An arginine on a β-strand, long and positively charged, stood out in a surface patch of the bacterial enzyme UDP-2,3-diacylglucosamine diphosphatase. The patch also took in helical segments, glycine-containing loops and several nonpolar strand residues, and a nanobody was modelled against it. All the structures and binding outcomes described here were computed, not measured.

Target sequence: MKAVFISDAHLKDEGSKRYHNLLSLLDAVKDTIDALFIVGDFFDFWFCDNGNIYPEFRIMIDKLLDLRNHGVAINYFEGNHDFYLDEFFGTFGVRIFQDGATFKLDDQKIFVSHGDTVDLSNRPYLLLRSFLRSRIFYLMQKGMPSAVLWRVARISSKMSKDHLARSPEGLADTMRNFSMRKFEEGYDAVILGHCHQPVLEQYMIDGRKRTFAIPGDWVDHCSYIQYVDGDFTHSRIPSE

Starting nanobody: EVQLVESGGGLVQAGGSLRLSCVASGIDISDSYLAWYRQPPGNERDWVATIEGDKKTYADSVKGRFTVSRDNAKNTLYLQMNSLEPEDTATYYCWDETNYIWGQGTLVTVSS

In silico complex, binder last:
Amino acid sequence: MKAVFISDAHLKDEGSKRYHNLLSLLDAVKDTIDALFIVGDFFDFWFCDNGNIYPEFRIMIDKLLDLRNHGVAINYFEGNHDFYLDEFFGTFGVRIFQDGATFKLDDQKIFVSHGDTVDLSNRPYLLLRSFLRSRIFYLMQKGMPSAVLWRVARISSKMSKDHLARSPEGLADTMRNFSMRKFEEGYDAVILGHCHQPVLEQYMIDGRKRTFAIPGDWVDHCSYIQYVDGDFTHSRIPSE
Amino acid sequence: EVQLVESGGGLVQAGGSLRLSCVASGIDISDSYLAWYRQPPGNERDWVATIEGDKKTYADSVKGRFTVSRDNAKNTLYLQMNSLEPEDTATYYCWDETNYIWGQGTLVTVSS
Repeated sequence: MKAVFISDAHLKDEGSKRYHNLLSLLDAVKDTIDALFIVGDFFDFWFCDNGNIYPEFRIMIDKLLDLRNHGVAINYFEGNHDFYLDEFFGTFGVRIFQDGATFKLDDQKIFVSHGDTVDLSNRPYLLLRSFLRSRIFYLMQKGMPSAVLWRVARISSKMSKDHLARSPEGLADTMRNFSMRKFEEGYDAVILGHCHQPVLEQYMIDGRKRTFAIPGDWVDHCSYIQYVDGDFTHSRIPSE
Repeated sequence: EVQLVESGGGLVQAGGSLRLSCVASGIDISDSYLAWYRQPPGNERDWVATIEGDKKTYADSVKGRFTVSRDNAKNTLYLQMNSLEPEDTATYYCWDETNYIWGQGTLVTVSS
């Protein structure tokens, strides 16, 4: 089987080069892949108000639905910037994951997660994440007019991204250690987002090949992971 | 070894009903994410309905007319199609999204 893993695209402006490059990638793979994994923070922010979405996301949403209609399974993991996805995407045959999940690709057991909860010592973040996903916050954001909500969302996402994008060194090391624990649980591969650094590392552990991968972002790297018949590879969109 | 086999397609007059079945063999679909798709003649494949546990979702074009269901004892997915229209003419496929397995398709023809 064939799959693509993308992460941390942080889409917001439909006129941007990264937005168009991603549209072109999705067009190029829609007839050849069996599954697309969106490993979180695909949109730079997400709020849904009575079916209303941020207008500049419409073209990308239509592209995702086009992939679905071509028989591509779409597995969309919520990130720290895009959540409450199920009330919109869940009504269009797109699988939404709030937490990490297990997949079987051919004979390989794969763990996929956005990875924002991998560091259990970051308690302030974990509490904030809990609050933002709470019923109280959900009802609170429903009281805002759509235009105000979109403006606040853009500003809030920019501030949050600037803060989180300057995370301490060693986040990739923390994720690698997490992946080593998953390999002990019998996983053949671990794919994590959130960390914008592209990573593809393969190990031989107990006579079995194990893969740790981070697709990277579309802010600085325009990178993704391909899976083809048992093989993981790291790919980039060429700069033009 | 692992298969999804659709049946129950055929010719029906507008306003009629059909029930499609998709029988799984070689796998247990009780906990699978299952869907129905259709491909109208000369057109691209379209999503119809999804069932995940107790949650059922439908494309707008079939809401209120089609019902997806599952019988775990028979390892079978169903699509009940009521109030059929000529636009519903298509080859219908079952899809196991958990295991990435397509059925062979069954043709439904709705005459005016």

Numbering runs sequentially along each chain, not by an antibody scheme. Each design was made from the best one so far, the parent, and compared with it.

At the start, the nanobody's framework residues Tyr37 and Trp47 lay against target Arg68, with Trp47 also covering target Thr91, Phe92 and Gly93. Framework Trp102 rested on target Gly71. From the binder's loops, Tyr33 met target Arg95, Lys55 paired with target Asp86, and Tyr100 sat against target Met1, Ala35, Ala73 and Leu105.

Once the binder acquired Y33Q in CDR1, the complex was predicted to be less stable. The tyrosine had packed against target Arg95, whereas glutamine only grazed it. A ring offers an arginine a broad surface to lie on, and losing that probably outweighed a new contact between binder Tyr37 and target Asn69. The parent was kept.

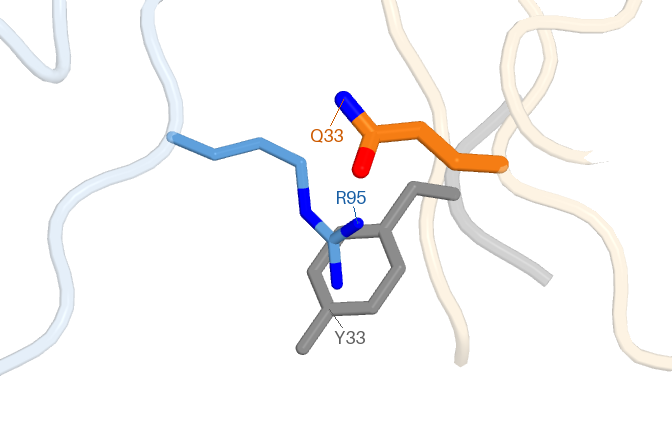
Y33Q beside target Arg95, with the old side chain in gray, the new one in orange and the target in blue. These views use one predicted model apiece and draw its polar contacts as dashes; the text goes by what most predictions agree on, which may be fewer bonds.

For T98A with Y100L, both in CDR3, the prediction was a large loss of binding relative to the parent. Binder Thr98 had hardly reached target Arg95, but Tyr100 had covered the nonpolar patch around target Met1 and Leu105. The variant could not be placed reliably, so I could only suspect the missing ring.

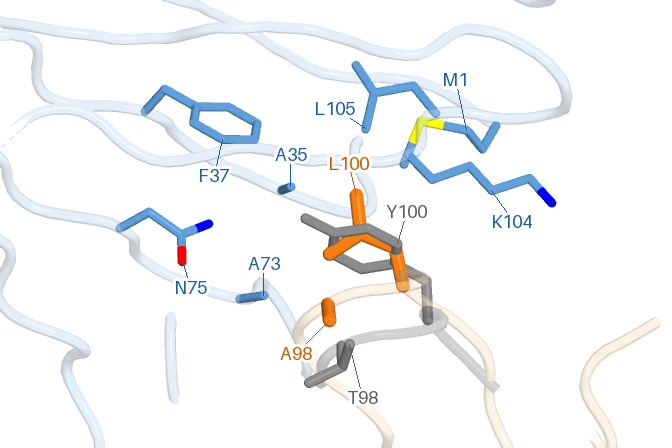
Y100L and T98A, with target residues including Met1, Ala35, Ala73 and Leu105.

In the presence of Y33E and Y100F, modelled binding appeared greatly diminished. Glutamate might have been expected to suit target Arg95, and phenylalanine preserved the ring that had lain on the nonpolar patch, yet no dependable binding geometry emerged. The cost could have come from losing the ring at binder position 33, the hydroxyl at 100, or both.

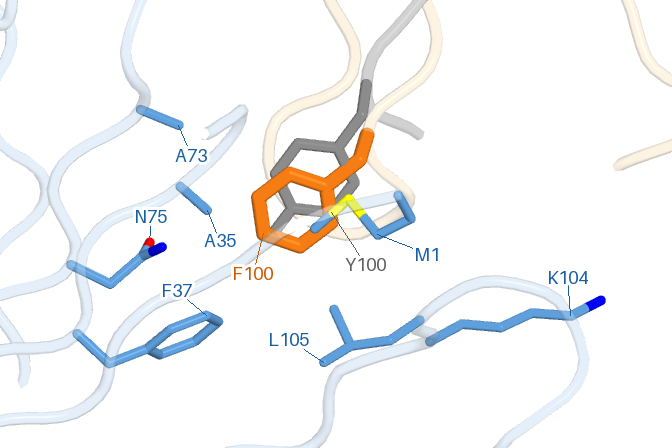
Y100F, shown with target Met1, Ala35, Ala73, Leu105 and their neighbours.

I counted Y33E with Y100I a heavy loser for predicted binding. Again the tyrosines that had met target Arg95 and the nonpolar patch were both gone, and again the binder's position was uncertain. A branched aliphatic residue at 100 did not rescue the combination, although the shared glutamate prevented a separate verdict on isoleucine.

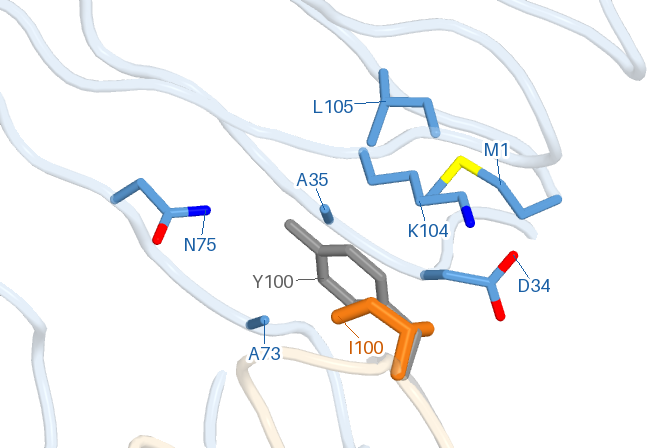
Y100I laid onto the parent's pose, near target Met1, Asp34, Ala35, Ala73 and Leu105.

T98W with Y100S was a large loss for computed binding. This design put a bulky ring where threonine had only brushed target Arg95, and left a small polar residue in place of the well-packed tyrosine. There were no trustworthy new contacts to inspect, but an aromatic residue elsewhere in CDR3 was apparently no substitute. The starting nanobody remained the parent.

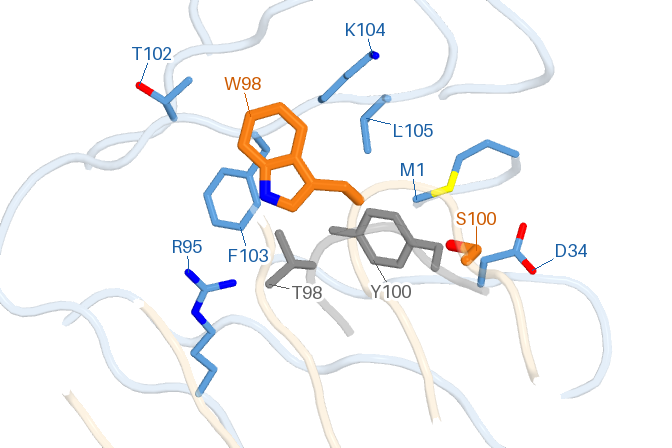
Y100S and T98W, with target residues including Met1, Arg95, Lys104 and Leu105.

When the binder took on K55E in CDR2, the modelled complex became less stable. Lysine had formed a salt bridge with target Asp86, while glutamate made no consistent contact with the target. As a single mutation this was easier to read: the reversal removed an ion pair and probably set like charges against each other. It was not retained.

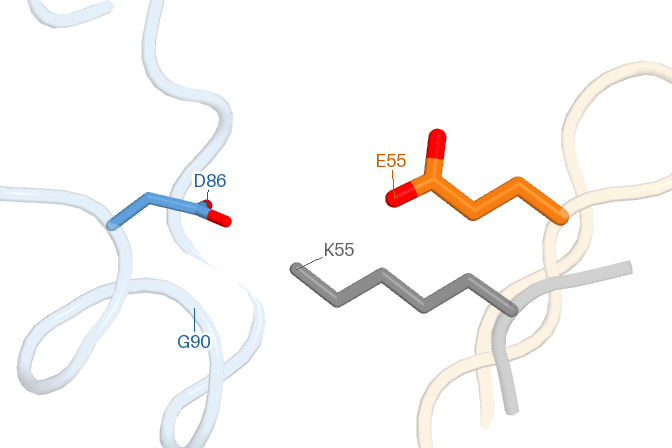
K55E, shown with target Asp86 and Gly90.

Binding of the design carrying T57H and Y100L was computed to fall below that of the parent. In CDR2, Thr57 had scarcely met target Gly90 and Thr91, whereas histidine packed against both and hydrogen-bonded to the Gly90 backbone. Binder Leu100, however, kept only target Met1, giving up Ala35, Ala73 and Leu105. I inferred that the lost packing outweighed whatever histidine offered, though neither mutation was tried alone.

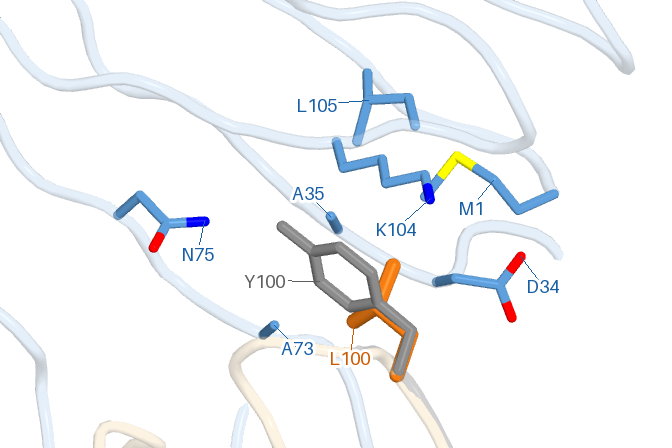
Y100L among target Met1, Ala35, Ala73, Leu105 and nearby residues.

With T98R and Y100D present, predicted binding appeared much weaker, and the binder found no convincing placement. Aspartate would be costly to bury on the nonpolar surface that Tyr100 had covered, and arginine would bring positive charge to a position that had skirted target Arg95. Either could have contributed, and the parent stood.

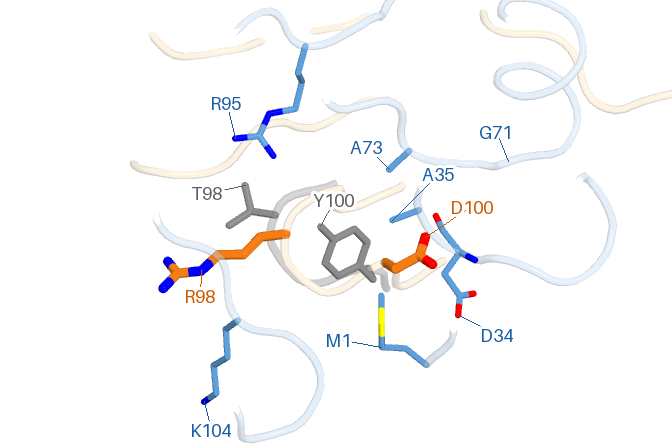
Y100D and T98R laid onto the parent's pose, with target Met1, Asp34, Ala73 and Arg95 among the residues drawn.

I called T57V a winner for predicted binding. Threonine had made only glancing contact with target Gly90 and Thr91, and valine now packed against Thr91. The two side chains are nearly the same shape, so trading a hydroxyl for a methyl plausibly gave a better nonpolar fit. Binder Tyr37 also gained contact with target Asn69, although that had not been enough to save Y33Q. This design became the parent.

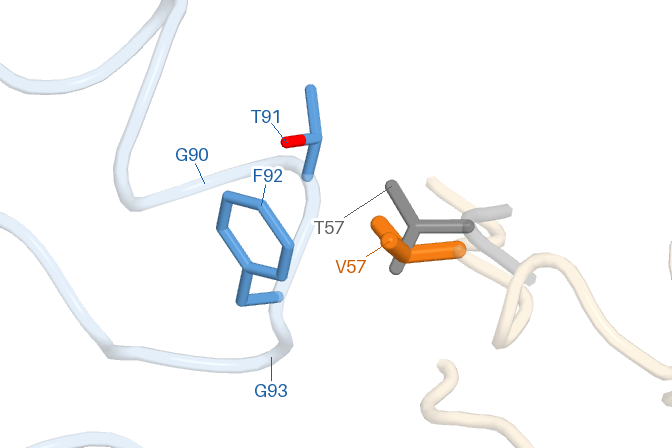
T57V beside target Gly90, Thr91, Phe92 and Gly93.

Y33R with K55R was a gain for modelled binding. Binder Arg33 packed against target Arg95, as the tyrosine had, and added a hydrogen bond to the backbone of target Gly93. That brought two positive charges close, but arginines can stack, and a salt bridge from binder Glu52 to Arg95 may have eased the repulsion. Binder Arg55 preserved the ion pair with target Asp86.

Elsewhere, binder Asp46 gained a hydrogen bond to target Asn69, while binder Tyr37 and Val57 lost their packing against target Gly71 and Thr91, respectively. Neither mutation could take the credit alone, and both were carried forward with T57V in the new parent.

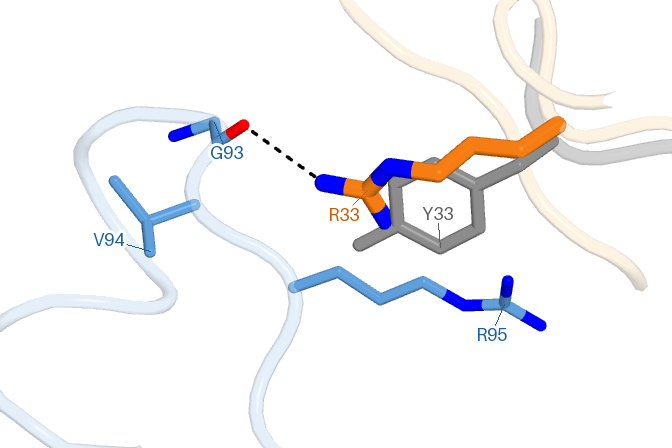
Y33R beside target Gly93, Val94 and Arg95.

After the binder acquired R55N and W95V, the complex was predicted to be far less stable. In the parent, Arg55 had paired with target Asp86, and Trp95 of CDR3 had spanned target Gly71, Val72 and Ala73. Asparagine lacks the charge and valine the breadth for those jobs. That seemed a likely explanation, but there was no reliable model of the complex to check it against.

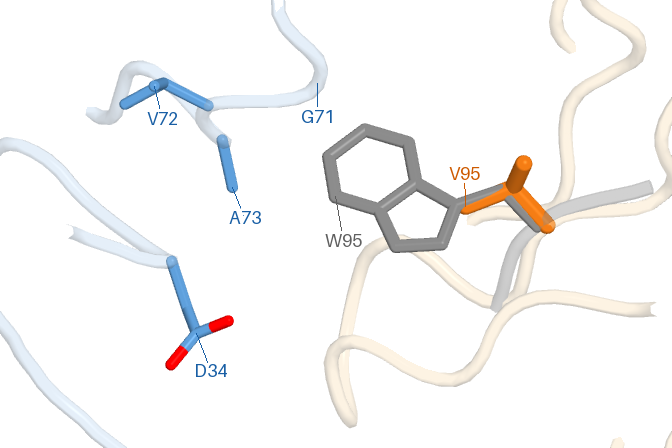
W95V laid onto the parent's pose, with target Asp34, Gly71, Val72 and Ala73.

For R55N with Y100G, computed binding fell far short of the parent's. The design gave up the positive partner of target Asp86 along with the whole side chain that, in this parent, had touched target Met1, Asp34, Ala35 and Leu105. Glycine may also have loosened CDR3. The binding mode was left unresolved, and I could not apportion the damage.

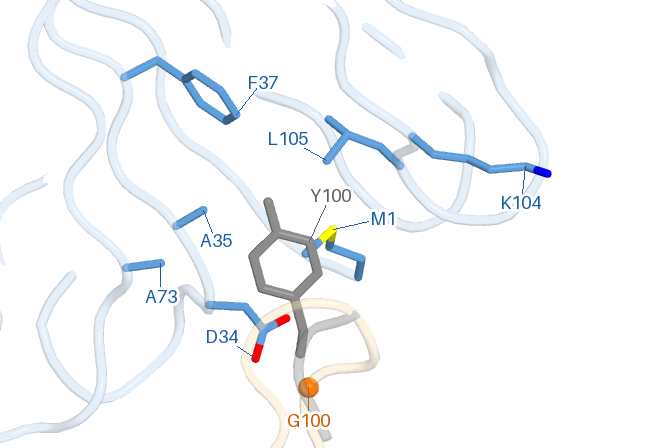
Y100G, with target residues including Met1, Asp34, Ala35 and Leu105.

In the presence of Y58F and E97Q, predicted binding appeared sharply diminished. Binder position 58, in CDR2, only skimmed target Thr91 with either ring. In CDR3, Glu97 had rested on target Ala73, but glutamine held no lasting contact. Binder Asp46 lost its hydrogen bond to target Asn69, while binder Val57 regained target Thr91. These modest shifts did not fully explain so large a drop, and the parent stayed.

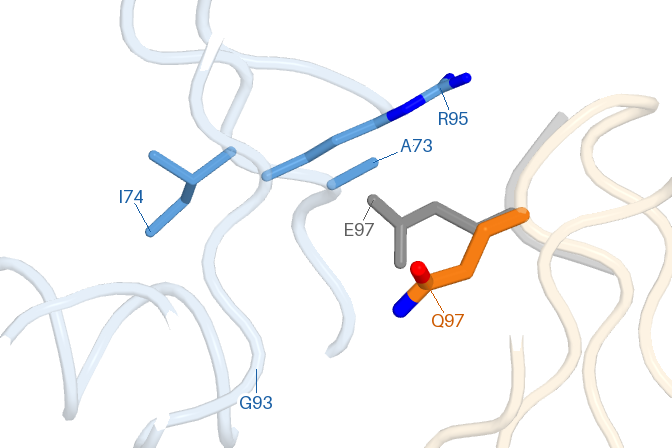
E97Q, shown with target Ala73, Ile74, Gly93 and Arg95.

I rated T50Y with V57L, both in CDR2, a big loser for modelled binding. Thr50 had hardly touched target Gly93, whereas tyrosine packed against both Gly93 and Arg68. Leucine stayed as marginal to target Gly90 and Gly93 as valine had been. Binder Tyr37 recovered target Gly71, and binder Glu44 and Arg55 gained hydrogen bonds to target His70 and the Gly90 backbone, respectively.

Against that, target Asn69 lost its hydrogen bonds to binder Asp46 and the Trp47 backbone, and Trp47 came away from target Phe92. The added bulk may have shifted the framework, trading established contacts for less useful ones. Neither mutation was kept.

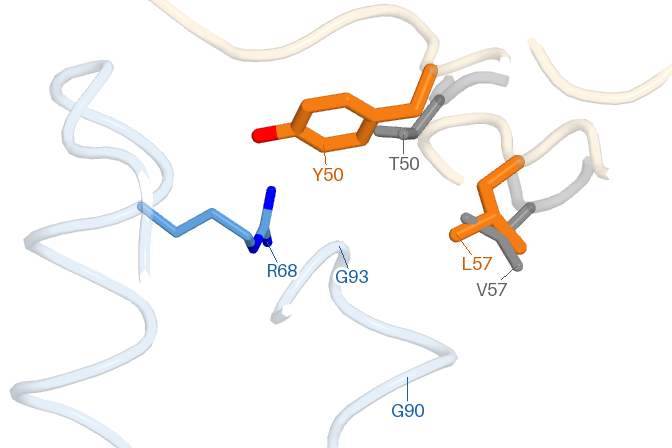
V57L and T50Y, shown with target Arg68, Gly90 and Gly93.

The best design overall carried Y33R, K55R and T57V. It had a confidently modelled interface and was predicted to bind far better than the starting nanobody.

Final sequence: EVQLVESGGGLVQAGGSLRLSCVASGIDISDSRLAWYRQPPGNERDWVATIEGDRKVYADSVKGRFTVSRDNAKNTLYLQMNSLEPEDTATYYCWDETNYIWGQGTLVTVSS

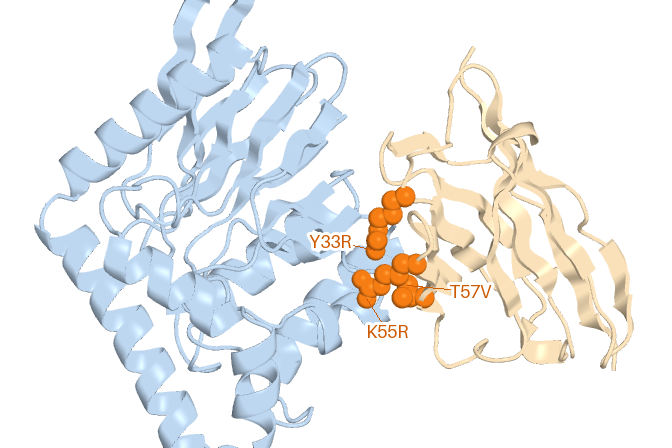
The whole final complex, with the target in pale blue, the binder in pale orange and the side chains changed by Y33R, K55R and T57V as orange spheres.

For this target, the predictions favored a broad aromatic footprint supported by charged and polar contacts. Binder Tyr100 covered the patch around target Met1, Ala35 and Leu105, binder Trp95 lay along target Gly71 to Ala73, and binder Trp102 added contact at Gly71. Framework Tyr37, Asp46 and Trp47 held the target helix at Arg68 and Asn69. The preferred binder also had a positive residue at 55 for target Asp86, a compact nonpolar valine at 57, and a side chain at 33 able to lie along target Arg95, with Glu52 supplying a countercharge. Arginine at 33 and 55 was favored as a pair.

The predictions argued against glutamine at 33 and a negative charge at 55. They also disfavored every design that replaced Tyr100, Trp95 or Glu97, or added bulk at 50 and 57, although those mutations always came in pairs. Extra contacts were not worth having in the designs that gave up the packing on the target's nonpolar patch or the hydrogen bonds to its Asn69.